# Shaping a minibinder for a Mycoplasma specificity subunit

The target is the N-terminus of the putative type I specificity subunit S.MpnORF289P from Mycoplasma pneumoniae.

Target sequence: MQIKTYKIKDICDIKRGRVISKLYIKNNPGEFPVYSSATVNNGEIGRIKDCDLKGEYVTWTTDGAQAGSVFYRNGQFNATNVCGILKVNNDEIYPKFLAYALRLKAPKFVNYACPIPKLMQGTLAEIELDFTSKKIQEKIATILDTFTELSAELSAELSAELSAELRERKKQYVFYSDYLLNPKNWK

Starting minibinder, 89 residues: QKKKLSKPEKKLVEIVLAMIIIGIDDPSLDPVEEEVLKLIKSKDKDPKKYRKVFKKYVKAFEGFMKKKKINDPEVKKKLEEAKELLKKN

The predicted pose of the binder on its target:
Amino acid sequence: MQIKTYKIKDICDIKRGRVISKLYIKNNPGEFPVYSSATVNNGEIGRIKDCDLKGEYVTWTTDGAQAGSVFYRNGQFNATNVCGILKVNNDEIYPKFLAYALRLKAPKFVNYACPIPKLMQGTLAEIELDFTSKKIQEKIATILDTFTELSAELSAELSAELSAELRERKKQYVFYSDYLLNPKNWK
Amino acid sequence: QKKKLSKPEKKLVEIVLAMIIIGIDDPSLDPVEEEVLKLIKSKDKDPKKYRKVFKKYVKAFEGFMKKKKINDPEVKKKLEEAKELLKKN
Repeated sequence: MQIKTYKIKDICDIKRGRVISKLYIKNNPGEFPVYSSATVNNGEIGRIKDCDLKGEYVTWTTDGAQAGSVFYRNGQFNATNVCGILKVNNDEIYPKFLAYALRLKAPKFVNYACPIPKLMQGTLAEIELDFTSKKIQEKIATILDTFTELSAELSAELSAELSAELRERKKQYVFYSDYLLNPKNWK
Repeated sequence: QKKKLSKPEKKLVEIVLAMIIIGIDDPSLDPVEEEVLKLIKSKDKDPKKYRKVFKKYVKAFEGFMKKKKINDPEVKKKLEEAKELLKKN
């Protein structure tokens, strides 16, 4: 198996999103997600009628408590100025494999010396990753997608079951508490 | 029709995926690996189809272990666990 090492700058076009304020998002609702520095809800902070980006990309969070978080994006979306954007420009690189590989390595390069953690474009551009053949990259990405899907199913199942059990126990406590603390029942 | 995999079936999927990772660069496994991955990605969760394809893969993987003289105890353990899960109907 032949392995090649590349820097991100040598296999991607790199840029940042634009300023998109919370007020703009509130006043311009639509169908296209906006990605910023958050990681909850797959990084989506809202949806607007604009569509700045279309296609396959890898994004990373440049600033904040969750700086260095990496996401695969395929579709129509927008990114803020604290969301970095990678467009793969090398035919031997599978974008989803890049997202998985970079997700593992990027956190090691986050700068925690400032009050707000940062993974700046200049630092990310110099990160080195090892790549197998594109066929094997695609195979690895498919395997990792499957593990992610299985894990999400298990988490959802457990959450639903736990919530129902907690709700039932709460009902029982209220009933017994009301009965035992009612002076009419102390005879 | 969407069917939900049982706990033993999910465990078997996890073990088979780990085995695919071990044999990922061996071309002799590619055809059966593609069958497994295609089935896992499909919305058709038919247990009989899963067992048929996974039996085929486990047999091929055992042949791969012999050919490559793989004696790693963890790999052998995964093989035996997969075989045990495939025995249960």

The site is a mostly helical stretch of the target from Lys135 to Lys187, joined by target Met1. Apart from Met1, every residue numbered below 90 here is the binder's. All structures and outcomes are computed, and none comes from a binding experiment.

Each mutant is made from the current lead, the best design so far. The first lead is the starting design, which has no reliable placement on the target.

## Mutant 1

Would changing loop isoleucine 24 to glutamate give a design preferred over the current lead?

Prediction: No, the lead is expected to bind better. Neither design docks convincingly, so contacts cannot explain the difference.

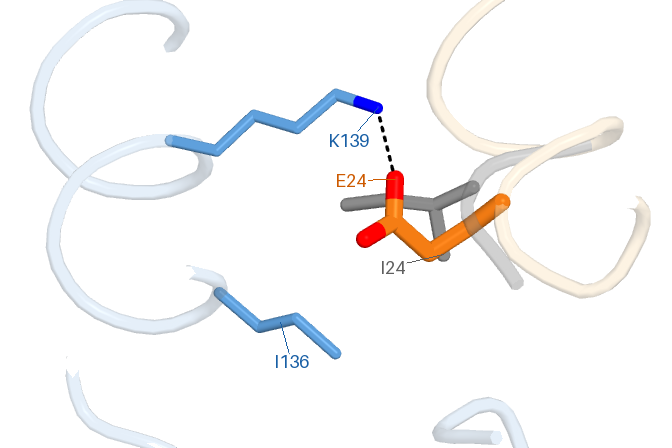
Isoleucine 24 (gray) to glutamate (orange) near target Ile136 and Lys139 (blue), with the old binder overlaid on the new pose. Each close-up shows one of several predicted models, with close polar atoms joined by dashes; the text counts only contacts that most of the models share.

## Mutant 2

Suppose we change valine 13 to serine in helix 1 and aspartate 25 to asparagine in the loop. Is that an upgrade?

Prediction: No, a computed downgrade. The placement stays uncertain, and neither mutation can be singled out.

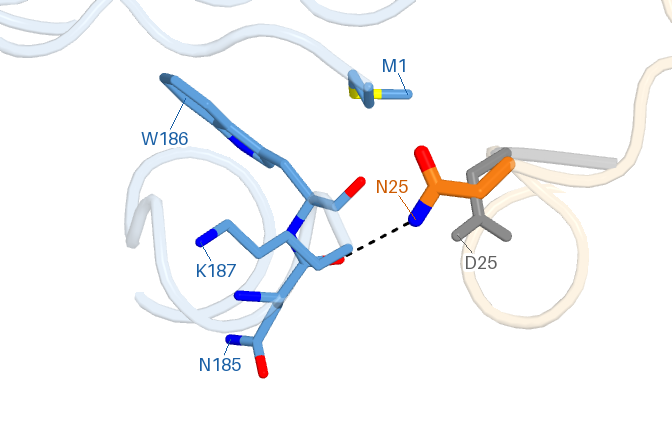
Aspartate 25 to asparagine, overlaid near target Trp186 and Lys187.

## Mutant 3

Do valine 13 to phenylalanine and leucine 17 to tryptophan, both in helix 1, weaken or strengthen binding?

Prediction: They weaken modelled binding. No dependable pose emerges to show why.

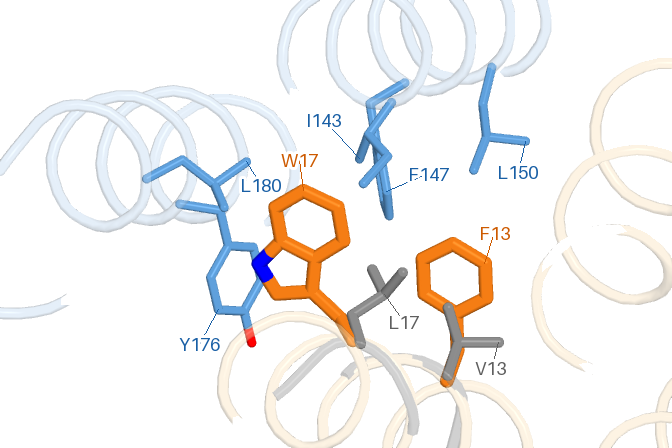
Valine 13 to phenylalanine and leucine 17 to tryptophan, overlaid near target Phe147 and Leu150.

## Mutant 4

What would you anticipate from glutamate 14 to tryptophan, in helix 1?

Prediction: An improvement, and a new lead. The binder now takes a defined position, with Trp14 against target Phe147 and Leu150. A broad aromatic ring probably suits this hydrophobic patch better than a carboxylate.

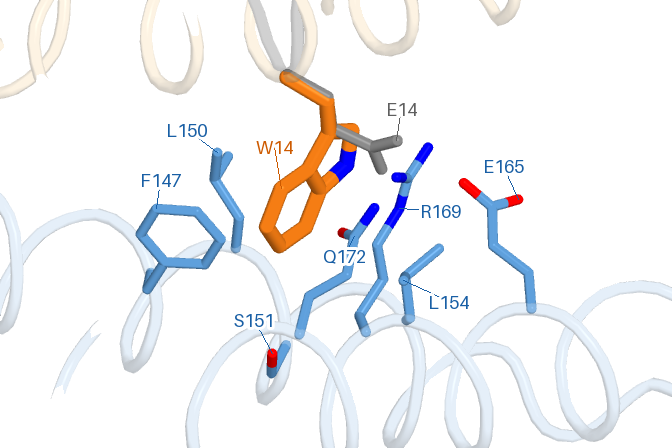
Glutamate 14 to tryptophan, overlaid near target Phe147 and Leu150.

## Mutant 5

Lys10 forms a salt bridge with target Glu157, Asp30 with Lys135 and Lys139, and Glu33 with Lys139. Would lysine 10 to histidine, aspartate 30 to tyrosine and glutamate 33 to histidine be preferred?

Prediction: No, the lead is predicted to bind better. The pose becomes uncertain again, plausibly because complementary charges disappear from both helices 1 and 2.

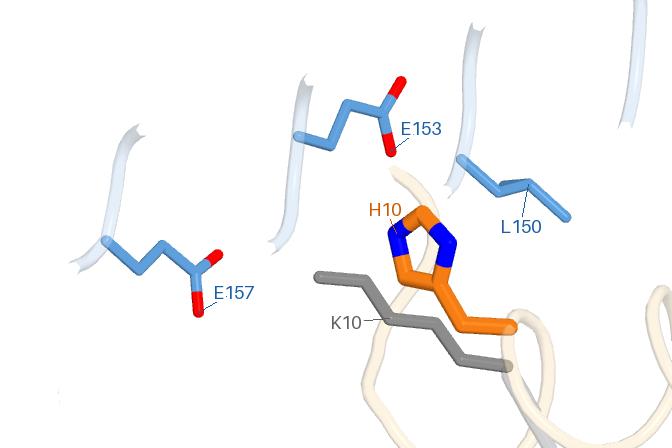
Lysine 10 to histidine near target Glu153 and Glu157.

## Mutant 6

Lys10 pairs with target Glu157, Leu17 touches Thr146 and Phe147, and Ile24 meets Lys139 and Ile140. Would lysine 10 to tyrosine, leucine 17 to phenylalanine and isoleucine 24 to glutamate be an upgrade?

Prediction: No, a downgrade, with no trustworthy placement. Glu24 also fares poorly alone, perhaps because it brings charge toward Ile140, but the other mutations may contribute.

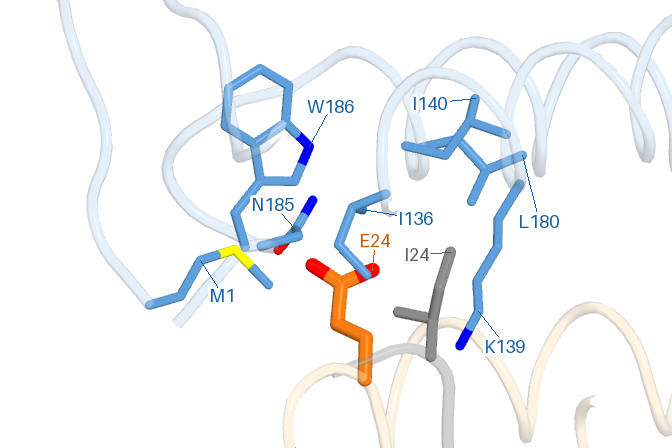
Isoleucine 24 to glutamate near target Lys139 and Ile140.

## Mutant 7

In helix 1, Lys7 grazes target Glu161, Lys11 has no regular partner, and Ile21 rests on Ile143 and Phe147. Do lysine 7 to isoleucine, lysine 11 to arginine and isoleucine 21 to alanine weaken or strengthen binding?

Prediction: They strengthen computed binding, and all three are kept. Ile7 meets Leu154, Arg11 stays unengaged, and Ala21 only brushes Ile143. Added hydrophobic contact or reduced bulk may help seat the helix.

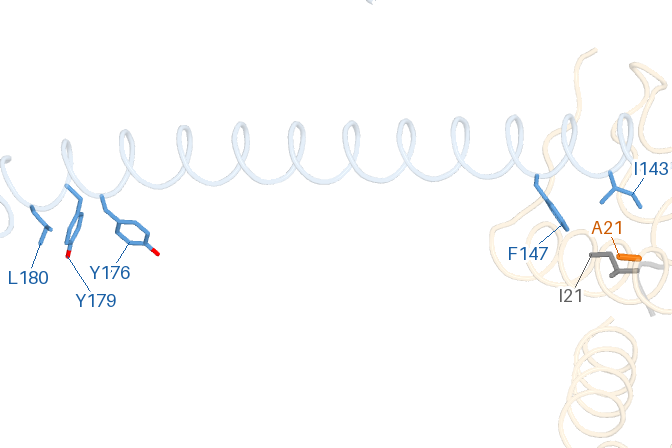
Isoleucine 21 to alanine near target Ile143 and Phe147.

## Mutant 8

Ile24 now lies against target Ile136, Lys139 and Ile140. What would you expect from isoleucine 24 to leucine?

Prediction: Essentially no change, so the lead stays. Leu24 trades Ile136 for Leu180 and makes a backbone hydrogen bond to Lys139. Either hydrophobic shape seems to fit.

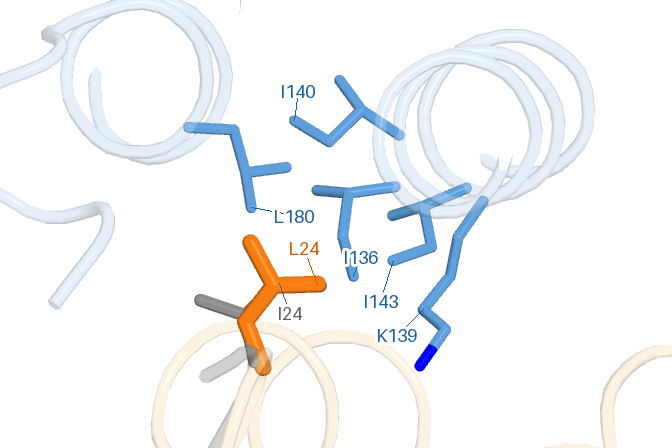
Isoleucine 24 to leucine, overlaid near target Ile140 and Leu180.

## Mutant 9

Ala18 in helix 1 scarcely reaches target Phe147, while Glu34 in helix 2 pairs with Lys135. Would alanine 18 to isoleucine with glutamate 34 to aspartate be preferred?

Prediction: Yes, this mutant is expected to bind better and becomes the lead. Ile18 presses against Phe147 and Tyr176, and Asp34 bridges to both Lys135 and Lys139. Fuller packing against the rings, better charge pairing or both could be responsible.

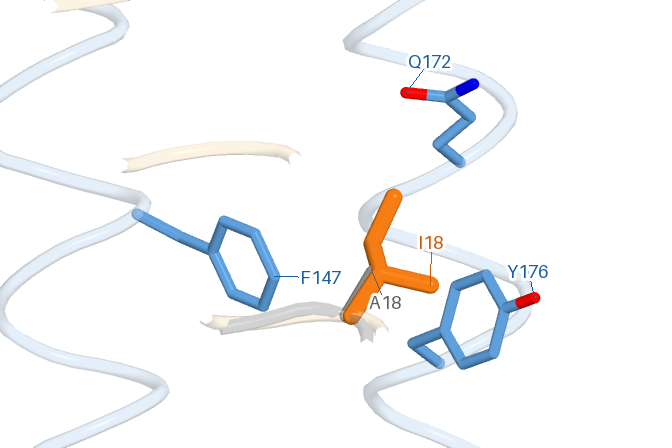
Alanine 18 to isoleucine, overlaid near target Phe147 and Tyr176.

## Mutant 10

Val13 touches target Leu150, and Asp25 lies against Trp186 and Lys187. Suppose we change valine 13 to histidine and aspartate 25 to serine. Is that an upgrade?

Prediction: Yes, a modelled upgrade, and both carry forward. His13 spans Thr146 and Leu150, while Ser25 keeps only Trp186. Histidine's longer reach or a neutral residue beside the target's tryptophan might help, but this mutant cannot separate them.

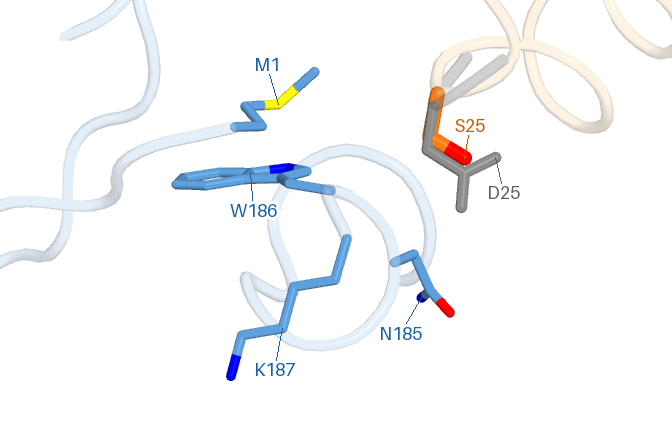
Aspartate 25 to serine near target Trp186 and Lys187.

## Mutant 11

Ile24 contacts target Lys139, Ile140 and Leu180, and Ile40 in helix 2 contacts Thr146. Do isoleucine 24 to leucine and isoleucine 40 to leucine weaken or strengthen binding?

Prediction: Neither; predicted binding is steady, and the lead stands. Leu24 lets go of Leu180, while Leu40 keeps Thr146. Preserving size and hydrophobicity probably limits the effect.

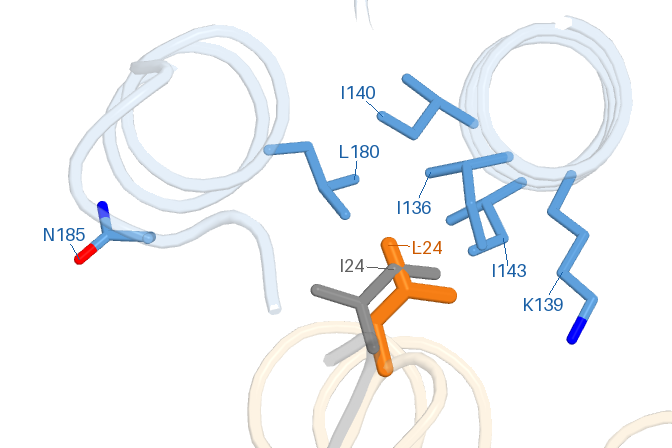
Isoleucine 24 to leucine near target Lys139, Ile140 and Leu180.

## Mutant 12

Trp14 now sits among target Phe147, Leu150, Ser151 and Arg169 and hydrogen-bonds to Gln172. Ile18 touches Phe147 and Tyr176, and Ala21 touches Leu180. What would you anticipate from tryptophan 14 to phenylalanine, isoleucine 18 to tyrosine and alanine 21 to valine?

Prediction: A large decline. Phe14 retains only Phe147 and Leu150, Tyr18 finds no stable partner, and Val21 meets Ile143. Lys10 also loses its bridge to Glu153. Phenylalanine lacks tryptophan's hydrogen-bond donor, and extra bulk at 18 and 21 may shift the helix.

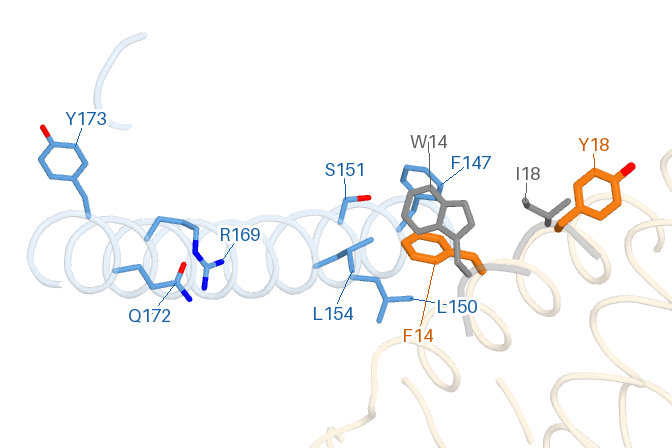
Tryptophan 14 to phenylalanine and isoleucine 18 to tyrosine near target Phe147, Leu150 and Gln172.

## Mutant 13

Ile7 touches target Glu157 and Leu158, and Ala21 touches Leu180. Lys10 lies along Leu150 and Leu154, bridging to Glu153 and Glu157. Would isoleucine 7 to glutamate, lysine 10 to tryptophan and alanine 21 to leucine be preferred?

Prediction: No, the lead is computed to bind far better. Glu7 merely skims Leu162, and Trp10 lies on Leu154, Glu165 and Arg169. Leu21 gains contacts with Ile143, Phe147 and Tyr176, so more contact need not mean a better design. Losing lysine's salt bridges while adding an acid near Glu157 is a likely cost.

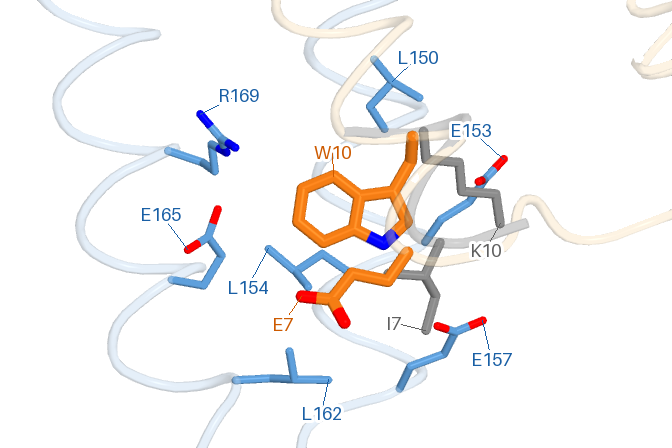
Isoleucine 7 to glutamate and lysine 10 to tryptophan near target Glu153, Leu154 and Glu157.

## Mutant 14

Arg11 pairs with target Glu165 but sits near the like-charged Arg169. Would returning arginine 11 to lysine be an upgrade?

Prediction: No, more of a wash, and Arg11 stays. Lys11 makes no lasting contact. Arginine's attraction and repulsion may roughly cancel.

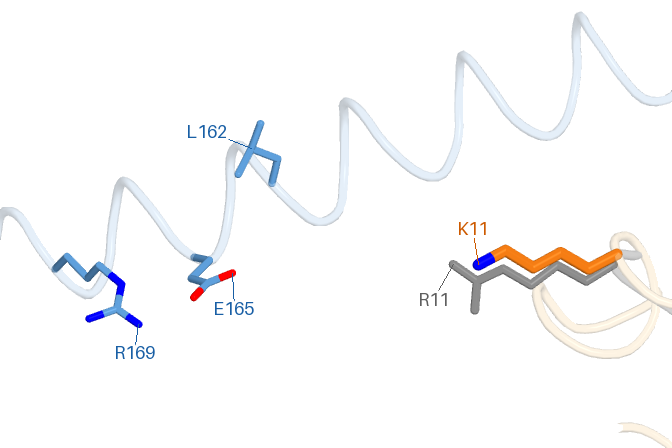
Arginine 11 to lysine near target Glu165 and Arg169.

## Mutant 15

Lys10 bridges to target Glu153 and Glu157, Trp14 covers the Phe147 patch, and Asp34 pairs with Lys139. Do lysine 10 to methionine, tryptophan 14 to glycine and aspartate 34 to lysine weaken or strengthen binding?

Prediction: They greatly weaken modelled binding. Met10 keeps lysine's packing without its salt bridges, Gly14 hardly reaches the patch, and Lys34 disengages. The lost charge, missing ring and repulsion from Lys139 could all contribute.

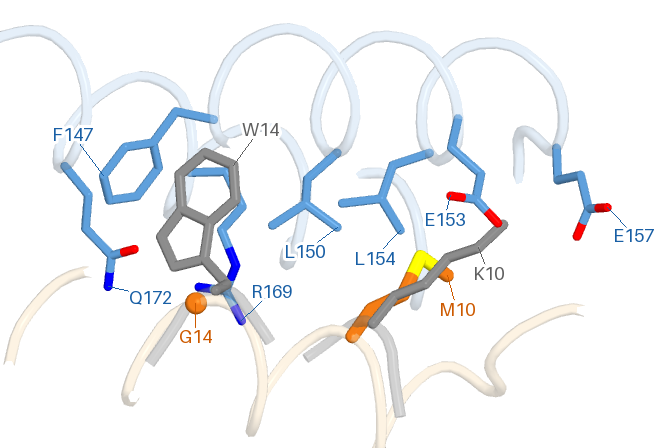
Lysine 10 to methionine and tryptophan 14 to glycine near target Phe147, Leu150 and Glu153.

## Mutant 16

His13 touches target Thr146 and Leu150, and Ile24 touches Lys139, Ile140 and Leu180. What would you expect from histidine 13 to valine with isoleucine 24 to leucine?

Prediction: Essentially no change, and neither is kept. Val13 gives up Thr146 and Leu24 gives up Leu180. Histidine appears dispensable, hinting that Ser25 matters more in mutant 10.

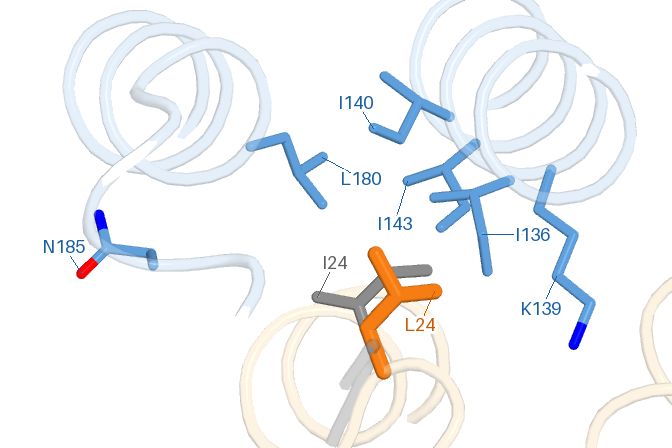
Isoleucine 24 to leucine near target Ile140 and Leu180.

## Mutant 17

His13 spans target Thr146 and Leu150, while Ser25 rests on Trp186. Would histidine 13 to serine with serine 25 to glycine be preferred?

Prediction: No; neither design is expected to bind better, so the lead remains. Ser13 keeps Leu150, Gly25 lightly brushes target Met1, Ile136 and Lys187, and Ile22 gains a backbone hydrogen bond to Lys187. Both positions seem to tolerate small residues here.

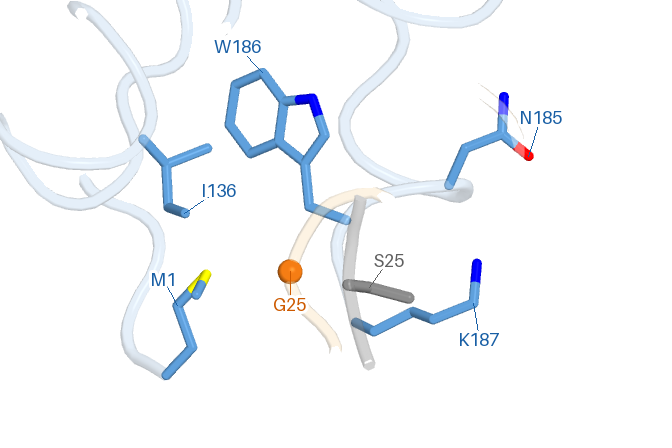
Serine 25 to glycine near target Met1, Trp186 and Lys187.

## Mutant 18

Ile7 meets target Glu157 and Leu158, Arg11 pairs with Glu165, and Ile18 meets Phe147 and Tyr176. Suppose we change isoleucine 7 to valine, arginine 11 to lysine and isoleucine 18 to valine. Is that an upgrade?

Prediction: No, about even, leaving the lead in place. Val7 makes only glancing contacts, but Lys11 pairs with Glu165 and Val18 reaches both rings, which may be enough.

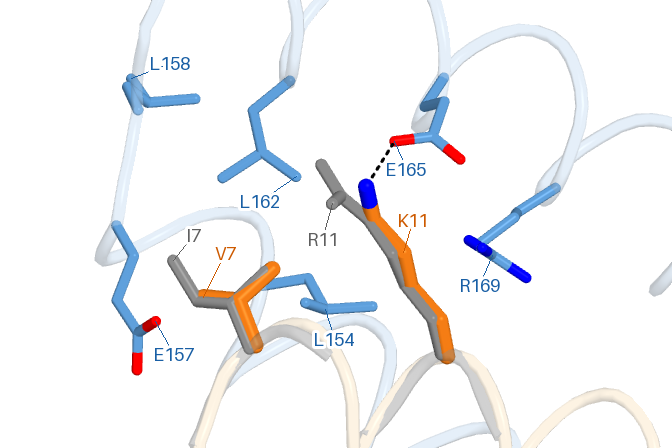
Isoleucine 7 to valine and arginine 11 to lysine near target Glu157 and Glu165.

## Mutant 19

Asp30 pairs with target Lys139, while Tyr57 in helix 3 has no consistent target contact. Do aspartate 30 to glutamate and tyrosine 57 to phenylalanine weaken or strengthen binding?

Prediction: Neither; computed binding holds level, and the lead is unchanged. Glu30 pairs with Lys135 instead, and Phe57 remains uninvolved. One salt bridge apparently substitutes for another.

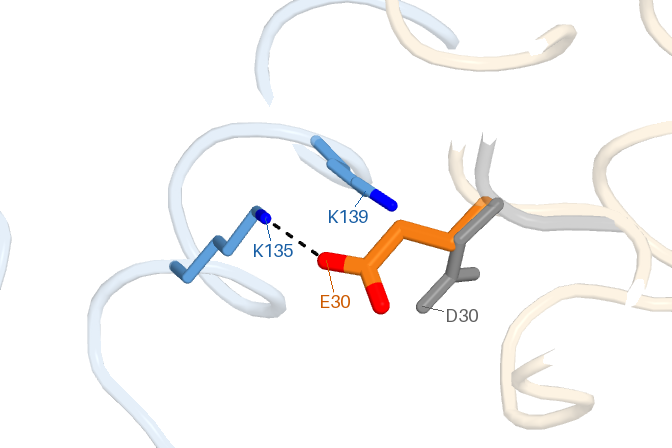
Aspartate 30 to glutamate near target Lys135 and Lys139.

## What this target wants

The best design is mutant 10, predicted to be far better than the start, with moderate confidence in its interface. It carries the new residues Ile7, Arg11, His13, Trp14, Ile18, Ala21, Ser25 and Asp34.

Final sequence: QKKKLSIPEKRLHWIVLIMIAIGISDPSLDPVEDEVLKLIKSKDKDPKKYRKVFKKYVKAFEGFMKKKKINDPEVKKKLEEAKELLKKN

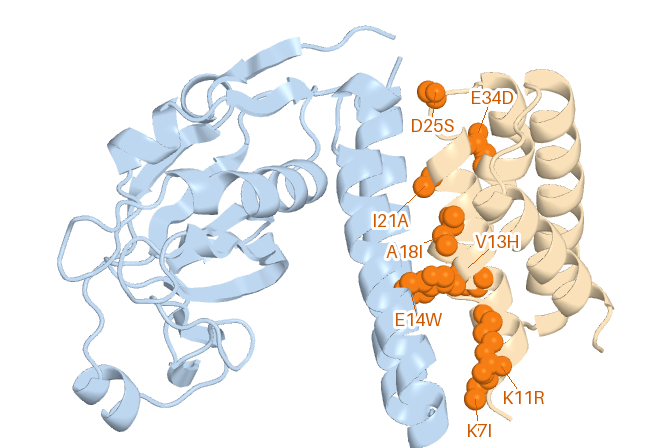
The final complex, with the target pale blue, the binder pale orange and mutated side chains as orange spheres.

The predictions favor a hydrophobic face on binder helix 1. Tryptophan at 14, against target Phe147 and Leu150, has the clearest support because it helps on its own. Leu17 covers Ile143, Thr146 and Phe147, while isoleucine or valine at 18 meets Phe147 and Tyr176. In the loop, they favor isoleucine or leucine at 24 and probably a small neutral residue at 25. Positions 11 and 13 allow some variation.

Complementary charges flank this face: Lys10 for target Glu153 and Glu157, and acids at 30, 33 and 34 for the region around Lys135 and Lys139.

The predictions argue against glutamate at 14 or 24. They also disfavor shrinking Trp14, placing tyrosine at 18, enlarging Ala21 or removing the flanking charges, though these warnings rest on mutations made in combination.